The target is the GIY-YIG domain of the Drosophila sechellia homolog of SLX1, a structure-specific endonuclease subunit. The site is a largely hydrophobic surface where beta strands meet a helix, with one strand offering its backbone for pairing.

Target sequence: HFYGVYLLCSQSLDPRYRGKCYVGFTVNPKRRIRQHNLGCDFGGARKTSRKGPWLMVMIVHGFPNNTVALQFEWAWQQPSLSTRLKM

The binder is a 125-residue nanobody that starts as: DVQLVESGGGLVQPGGSLRLSCAASGRTFSTETIGWFRQAPGKEREFVVAIFNPDIIVDAVSLEGRFTISRDNAKNTVYLQINSLRPEDTAVYYCASTWTRDFVLLGNVESWPYWGQGTLVTVSS

Modelled complex:
């Protein structure tokens, strides 16, 4: 089974959003990036809605199960980790 | 002090394969994140892939899974297997090492304090 924690980077032309990052979890990376680019009304996330287009730039995998992968994702979604994404 | 020495670069035809090696010394190899970057002529150094304990892999998604990292802790060596080589893969490939496990930072060259001198891969048409 594939368990992936991914990083999205906004390709928006709006300077407020260009280069903004989002961390998420998926077992199907191709489906998930499509959902984010369609917006929250089509399976995306509120935090990525209207800030697209999004490019999935990196994916972390090799986790033994989804619990370990979700713990990894959770660590990166903490507020302090979000501010590190801009460094 | 970490020393990194890449080897295995060379001239290869499109569709071919190469395996690069990165021999590491100087510190506890198994506790560090080891990764590969590449720099094509006229371009910035870009992240390719990294591995950290126990065998967690960070891939650059744009490379479509053609780059496979592995390591042999007994030999303190990390390998990069490059398959289905394309002319645009022509670059100097660098091995790098860092203590950070923050995968969001791994794409930034500034997050990697230790670098090898690089090995050239040329893919000719």
């Amino acid at each position: 089974h594939f368990y992936g924690v991914y990083l999205l980077c906004s390709q928006s032309l709006d300077p407020r959003y260009r280069g903004k990052c989002y961390v998420g979890f998926t077992v199907n990376p191709k489906r998930r990036i499509r959902q984010h680019n369609l917006g929250c009304d089509f399976g995306g996330a509120r935090k990525t809605s209207r800030k697209g287009p999004w490019l999935m730039v990196m994916i972390v995998h090799g986790f033994p199960n989804n619990t370990v992968a979700l713990q990894f994702e959770w660590a990166w979604q903490q507020p302090s980790l979000s501010t590190r994404l801009k460094m | 002090d970490v020393q990194l020495v890449e080897s295995g670069g060379g001239l290869v035809q499109p569709g071919g394969s190469l395996r690069l090696s990165c021999a590491a010394s100087g510190r506890t190899f198994s506790t560090e994140t080891i990764g590969w970057f590449r720099q094509a002529p006229g371009k910035e150094r870009e992240f390719v892939v990294a591995i950290f304990n126990p065998d967690i892999i960070v891939d650059a998604v744009s490379l479509e899974g053609r780059f496979t990292i592995s390591r042999d802790n007994a030999k303190n060596t990390v390998y990069l297997q490059i398959n289905s080589l394309r002319p645009e893969d022509t670059a100097v490939y660098y091995c790098a090492s860092t203590w950070t496990r923050d995968f969001v930072l791994l794409g930034n060259v500034e997050s990697w304090p230790y670098w090898g001198q690089g090995t050239l891969v040329t893919v000719s048409s």

Every structure and outcome here comes from a computational prediction, with no assay behind it.

At the start, binder Ile57 and Asp59 in CDR2 and Val61 in the framework make backbone hydrogen bonds with target His61, Ile59 and Val57, respectively. Binder Phe47 rests on target Met58, and binder Phe52 on target Phe72. CDR3 brings Asp102, Phe103 and Val104 against the target's helical Trp76. Each trial mutates the binder and is compared with the current lead, the best design up to that point.

The first trial, D55N in CDR2, is expected to leave affinity about the same. Aspartate and asparagine both merely graze target His61 and Gly62, so the charge probably matters little here. Binder Phe52 loses contact with target Phe72, and binder Phe103 with target Leu7, at no evident cost.

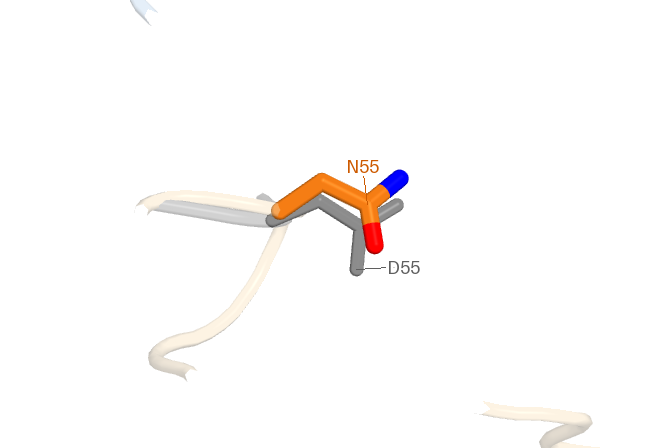
The D55N site, with no target residue near enough to draw; close-ups show the old side chain in gray, the new one in orange and target residues in blue. Each close-up shows one of several predicted models, with close polar atoms joined by dashes; some don't hold up in repeat predictions, and the text doesn't count them.

Next door, P54N also makes no appreciable difference to predicted affinity. Neither proline nor asparagine holds a steady contact with the target, and the starting design remains the current lead.

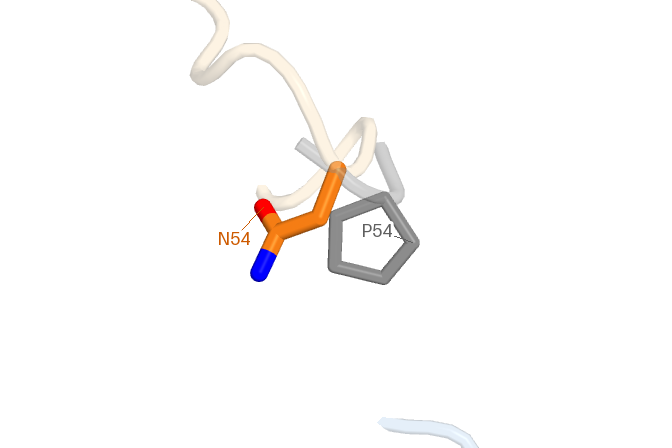
P54N, with no target residue close enough to show.

Together, I56L and I57M in CDR2 are expected to enhance affinity. Where binder Ile56 packed against target Phe63, leucine also reaches target Val60, Gly62 and Phe72. Binder Met57 preserves the backbone hydrogen bond and packing with target His61, which binder Asp59 now leans on too. Moving the branch one carbon outward may let residue 56 fit this hydrophobic patch better, although the trial does not separate the mutations. Both are carried forward.

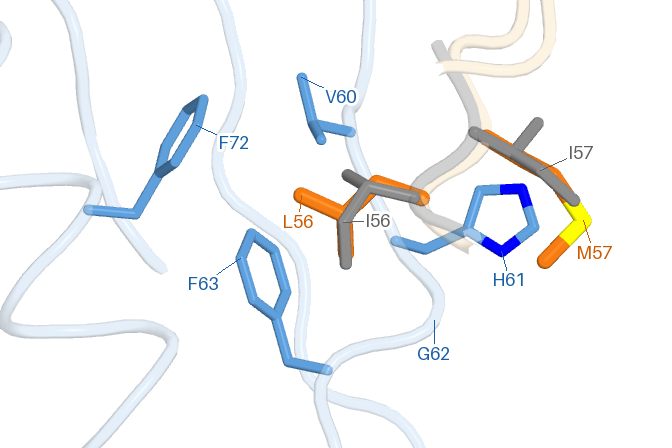
I56L and I57M beside target Val60, His61, Gly62, Phe63 and Phe72.

Combining D59L in CDR2 with F103L in CDR3 is expected to reduce affinity sharply. The variant cannot be placed reliably on the target, so only the old contacts offer clues. Binder Asp59 pairs with the backbone of target Ile59 and hydrogen-bonds to target His61, while binder Phe103 lies against target Val60, Phe72 and Trp76. Removing a polar side chain and reshaping a hydrophobic one could each be responsible.

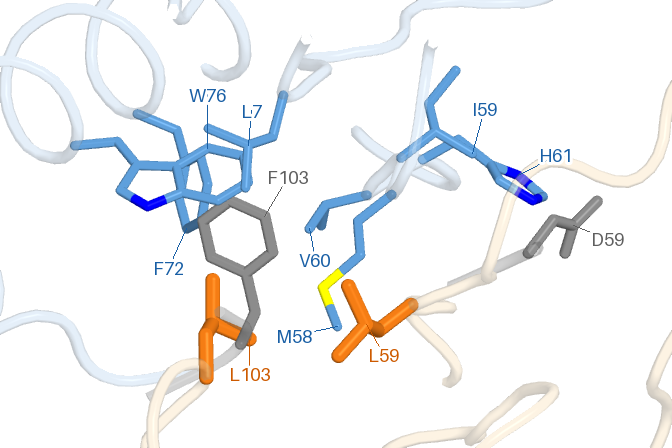
D59L and F103L among target Leu7, Met58, Ile59, Val60, His61, Phe72 and Trp76.

With D102N in CDR3, predicted affinity improves, and this variant becomes the current lead. Asparagine sits against target Trp76 as aspartate did, and binder Val104 gains a contact with target Thr83. Binder Asp102 had a salt bridge to target Arg84 in the starting design, but that was already absent before this trial. A neutral amide is plausibly easier to hold against an indole ring than an unpaired carboxylate.

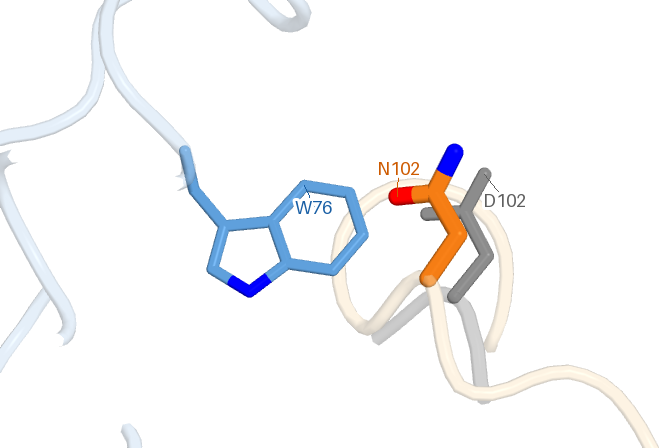
D102N next to target Trp76.

The next trial puts F52W and M57F into CDR2, and expected affinity hardly moves. Binder Trp52 meets target Phe72 just as phenylalanine did. Binder Phe57 keeps the backbone bond and packing with target His61 and extends to target Gly62, while binder Val104 picks up target Ser80. The extra aromatic bulk seems tolerated without being useful, and neither mutation is kept.

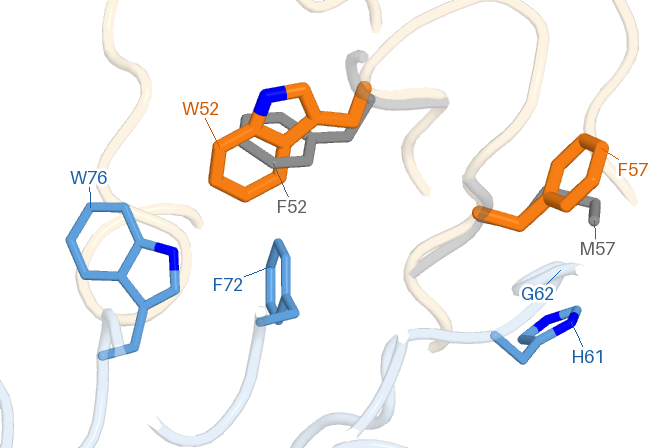
F52W and M57F with target His61, Gly62, Phe72 and Trp76.

V58L in CDR2, paired with F103I in CDR3, is expected to enhance affinity. The longer binder Leu58 retains target Met58 and Val60 and adds Ile59 between them. Binder Ile103 holds on to target Val23, Val60 and Phe72 but gives up Trp76. Elsewhere, binder Val104 trades target Leu7 for Ser80, and binder Asp59 stops packing against target His61. Fuller coverage of the strand, a better fit of the smaller residue 103, or both could explain the gain. Both mutations join the current lead.

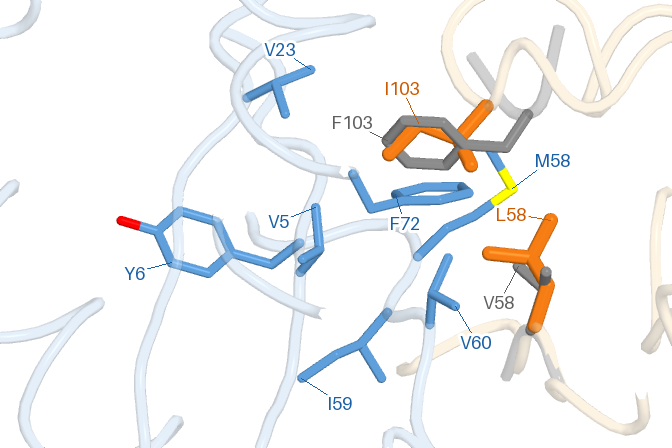
V58L and F103I amid target Val5, Tyr6, Val23, Met58, Ile59, Val60 and Phe72.

A large loss of affinity is predicted for W99P with V104I, both in CDR3. Binder position 99 has no stable target contact either way, though proline could restrict the loop's backbone. Binder Val104 rested on target Ser80 and Thr83, whereas isoleucine lies against target Leu7 and Trp76. Its neighbor Ile103 leaves target Val23 and meets Trp76. The loop appears to be reseated, and either mutation might be the cause.

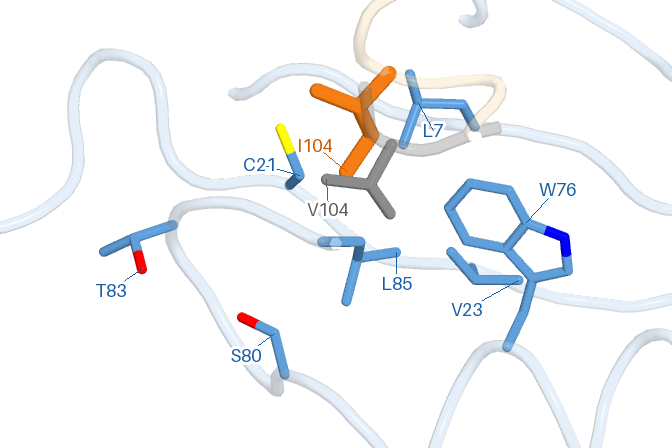
V104I with target Leu7, Cys21, Val23, Trp76, Ser80, Thr83 and Leu85.

T100R with V104I is likewise expected to reduce affinity greatly. Binder Thr100 only brushed target Trp76, and arginine finds a hydrogen bond to the backbone of target Lys86. Yet binder Ile104 again exchanges target Ser80 and Thr83 for Leu7 and Trp76, and binder Ile103 loses target Val23 and Phe72. The new polar contact apparently cannot make up for disturbed hydrophobic packing.

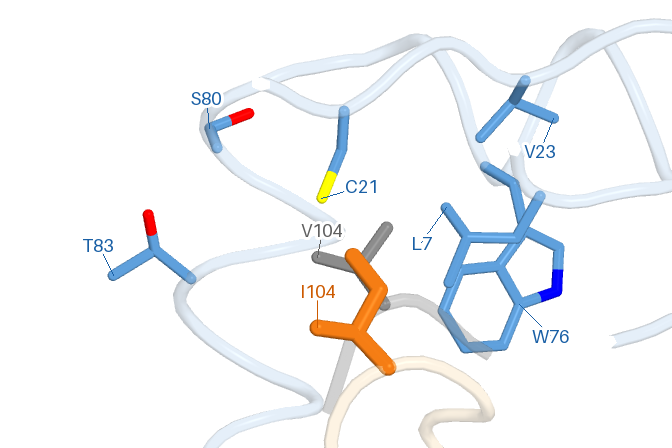
V104I near target Leu7, Cys21, Val23, Trp76, Ser80 and Thr83.

On its own, R101N in CDR3 lowers predicted affinity. Arginine skims target Phe72 and Trp76, and asparagine skims only Trp76. So small a difference in contacts does not really explain the result.

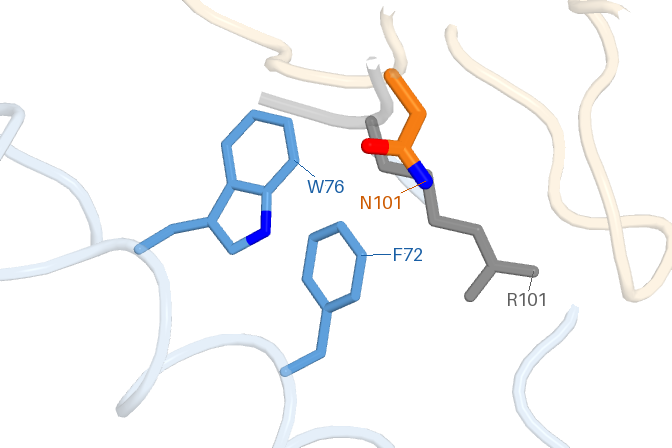
R101N alongside target Phe72 and Trp76.

Farther along CDR3, G107I is expected to reduce affinity. Glycine scarcely reached target Met58, and isoleucine packs against it, but binder Phe47 loses that same methionine and binder Leu58 loses target Ile59 and Val60. Binder Ile103 and Val104 both pick up target Trp76. The added side chain seems to compete for a surface that its neighbors already cover.

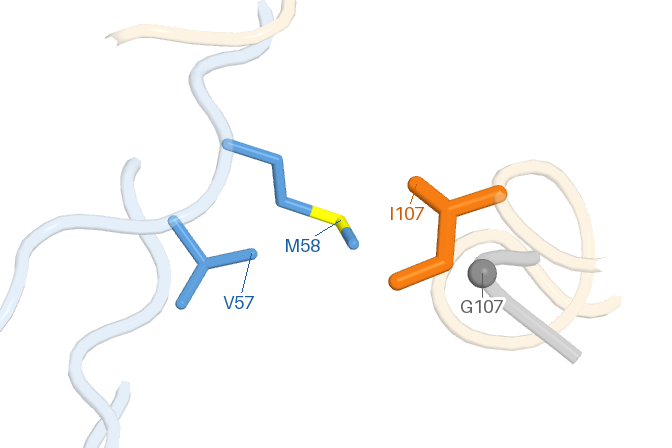
G107I beside target Val57 and Met58.

Predicted affinity also falls when R101I and G107T are combined. Binder Ile101 makes a backbone hydrogen bond to target Trp76, and binder Thr107 settles on target Met58, where both positions had only glancing contact before. In exchange, binder Leu58, Asn102 and Ile103 lose target Ile59, Trp76 and Val23, respectively. Both replacements for binder Gly107 are beta-branched and may crowd or stiffen the loop, though losing Arg101 could contribute here.

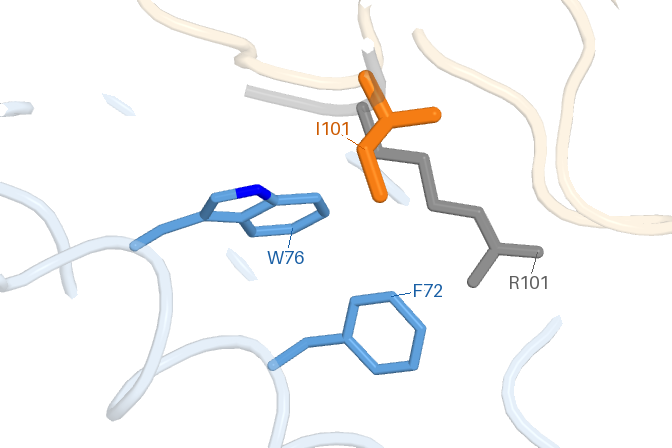
R101I with target Phe72 and Trp76.

The pairing of P54N and V104I is expected to reduce affinity substantially. Binder residue 54 still makes no lasting contact, while Ile104 moves from target Ser80 and Thr83 to Leu7, Trp76 and Leu81. Binder Asn102 comes off target Trp76 and binder Ile103 off target Val23. A new hydrogen bond from binder Asn108 to the backbone of target Lys86 does not appear to compensate.

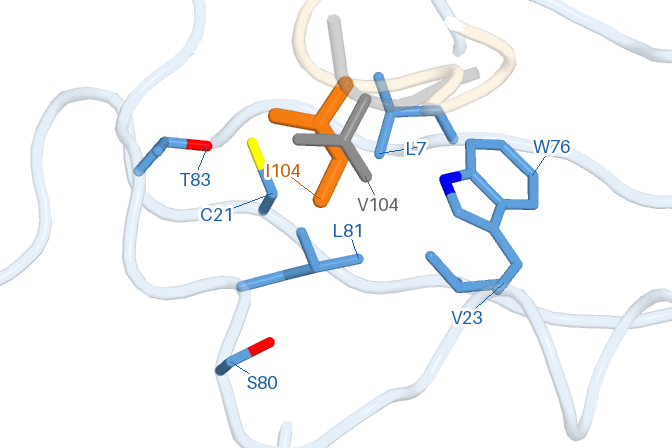
V104I among target Leu7, Cys21, Val23, Trp76, Ser80, Leu81 and Thr83.

For D55Y with V104I, the prediction is again much weaker binding. Binder Asp55 had no steady contact in the current lead, and tyrosine only grazes target His61, Gly62, Pro64 and Val68. Binder Ile104 gives up valine's packing for light touches on target Met58, Trp76 and Leu81. Binder Leu56 also loses target Gly62, and binder Ile103 loses target Val23, suggesting a poorer fit in both loops.

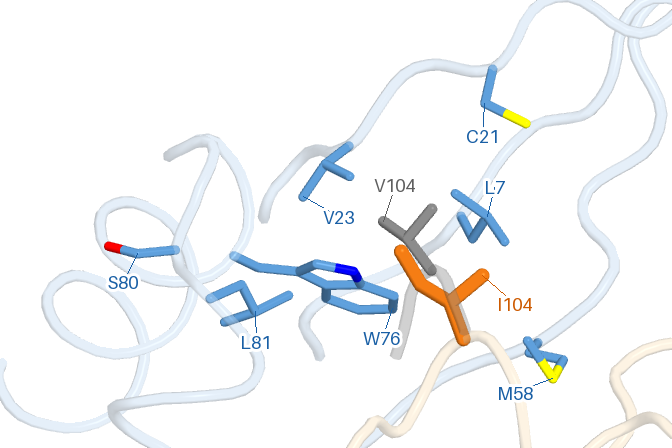
V104I with target Leu7, Cys21, Val23, Met58, Trp76, Ser80 and Leu81.

The single mutation N102I is expected to reduce affinity severely. Asparagine lay against target Trp76, but no trustworthy bound arrangement emerges for isoleucine. Since both aspartate and asparagine can occupy this binder position, it may need a small polar residue or may not tolerate branching next to the backbone.

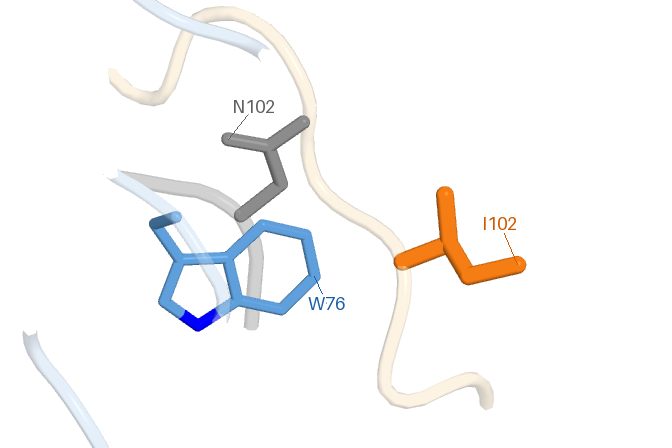
N102I laid onto the earlier design's pose, beside target Trp76.

T33N in CDR1, together with V104I, brings a steep drop in predicted affinity. Neither residue at binder position 33 engages the target steadily. Binder Ile104 shifts from target Ser80 and Thr83 to Trp76, Leu81 and Leu85, while binder Leu58 loses target Ile59 and Val60 and binder Asn102 loses target Trp76. Every variant carrying V104I has lost the same valine contacts and fared much worse. That implicates the extra carbon, although the mutation has always had a partner.

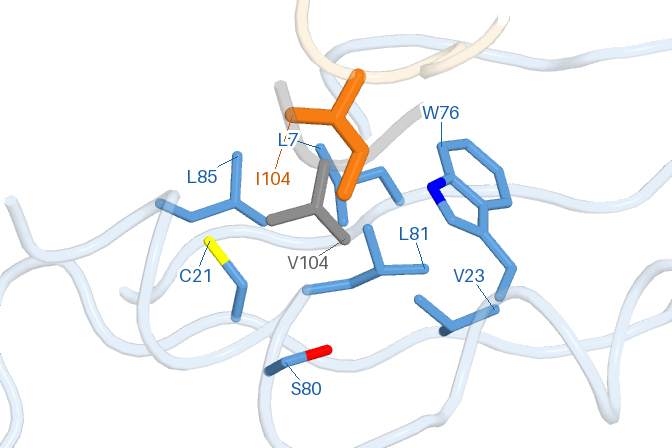
V104I surrounded by target Leu7, Cys21, Val23, Trp76, Ser80, Leu81 and Leu85.

When T33N comes with V109P in CDR3, it is again expected that affinity falls a long way. Neither position has a persistent target contact before or after. Binder Phe52 loses target Val60, binder Ile103 swaps target Phe72 for Leu7, and binder Arg101 settles on target Trp76. The effect is presumably indirect, through the way the loops are supported.

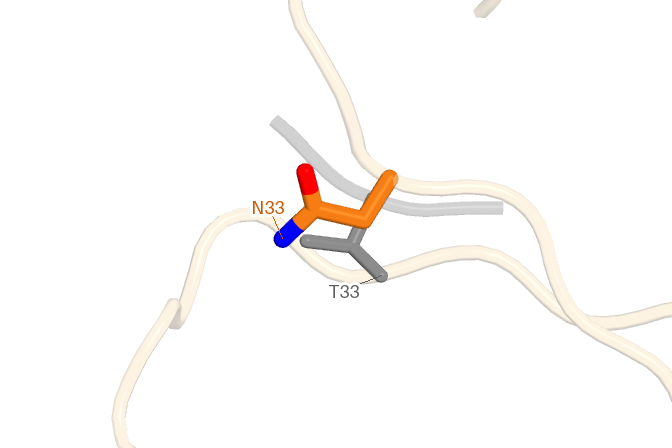
T33N, with no target residue within drawing range.

Tried alone on the current lead, P54N is expected to reduce affinity. The position still has no steady target contact, but binder Val104 loses target Ser80 and binder Asp59 gains packing with target His61. The same mutation was neutral in the starting design. Proline's rigidity may matter more with the remodelled CDR2, though the contacts do not establish this.

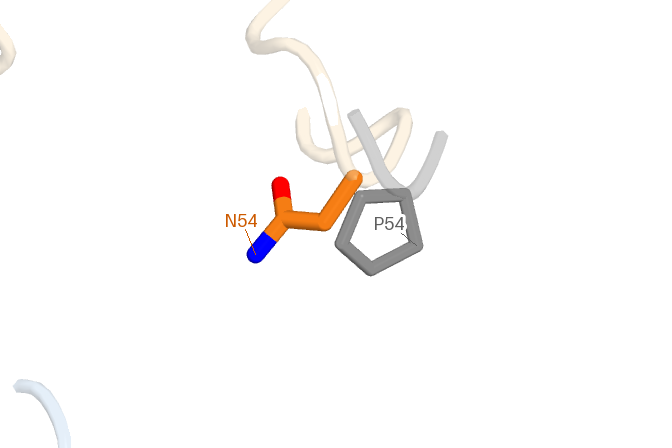
The P54N site, with no target residue near enough to appear.

V109P by itself leaves expected affinity essentially unchanged and is not kept. Neither valine nor proline makes a stable contact with the target. This tolerance suggests that the earlier loss with T33N and V109P came from T33N or from the combination.

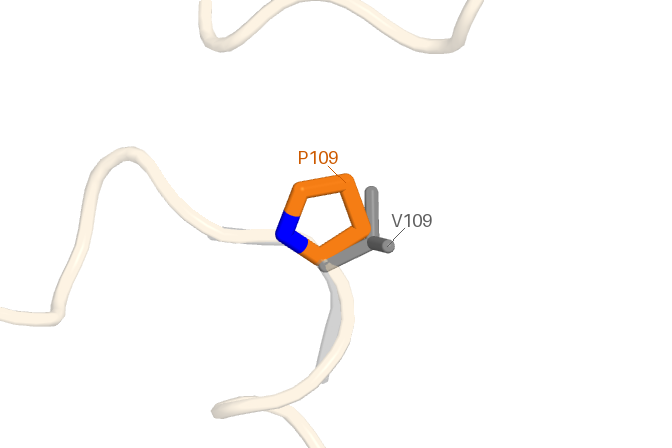
V109P, with no target residue close enough to draw.

The best design overall carries I56L, I57M, V58L, D102N and F103I. It is predicted to bind far better than the starting nanobody, with moderate confidence in the modelled interface.

Final sequence: DVQLVESGGGLVQPGGSLRLSCAASGRTFSTETIGWFRQAPGKEREFVVAIFNPDLMLDAVSLEGRFTISRDNAKNTVYLQINSLRPEDTAVYYCASTWTRNIVLLGNVESWPYWGQGTLVTVSS

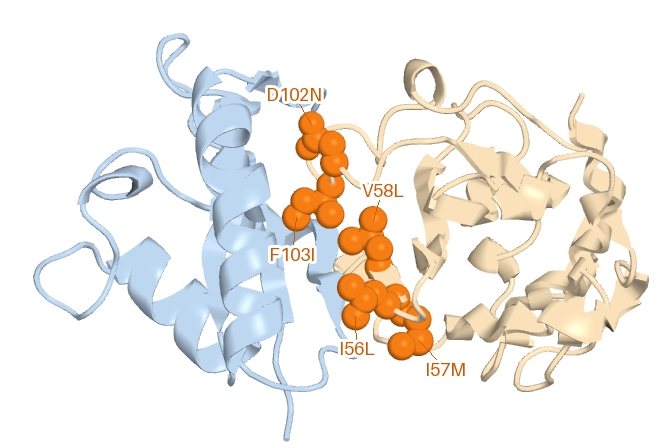
The whole final complex, with the target in pale blue, the binder in pale orange and the side chains that differ from the start as orange spheres.

The predictions favor a binder that pairs with the target's strand and covers the adjoining hydrophobic surface with closely fitted side chains. Binder Met57, Asp59 and Val61 supply the backbone pairing, and Asp59 also hydrogen-bonds to target His61. Leucines at binder positions 56 and 58 suit the target stretch from Met58 to Phe63, supported by binder Phe47 and Phe52. Larger aromatics at binder positions 52 and 57, tried together, add no predicted benefit.

In CDR3, the favored arrangement is a small neutral amide at 102 against target Trp76, isoleucine at 103 against target Val23, Val60 and Phe72, and valine at 104 against target Ser80 and Thr83. Binder Glu110 adds a salt bridge to target Lys86. The predictions argue against isoleucine at binder positions 102 or 104, branched replacements for Gly107, and D59L combined with F103L. They also favor keeping binder Pro54, Arg101 and probably Thr33, even though these have little or no direct contact with the target. New contacts that come at the expense of the existing hydrophobic packing tend to accompany weaker predicted binding.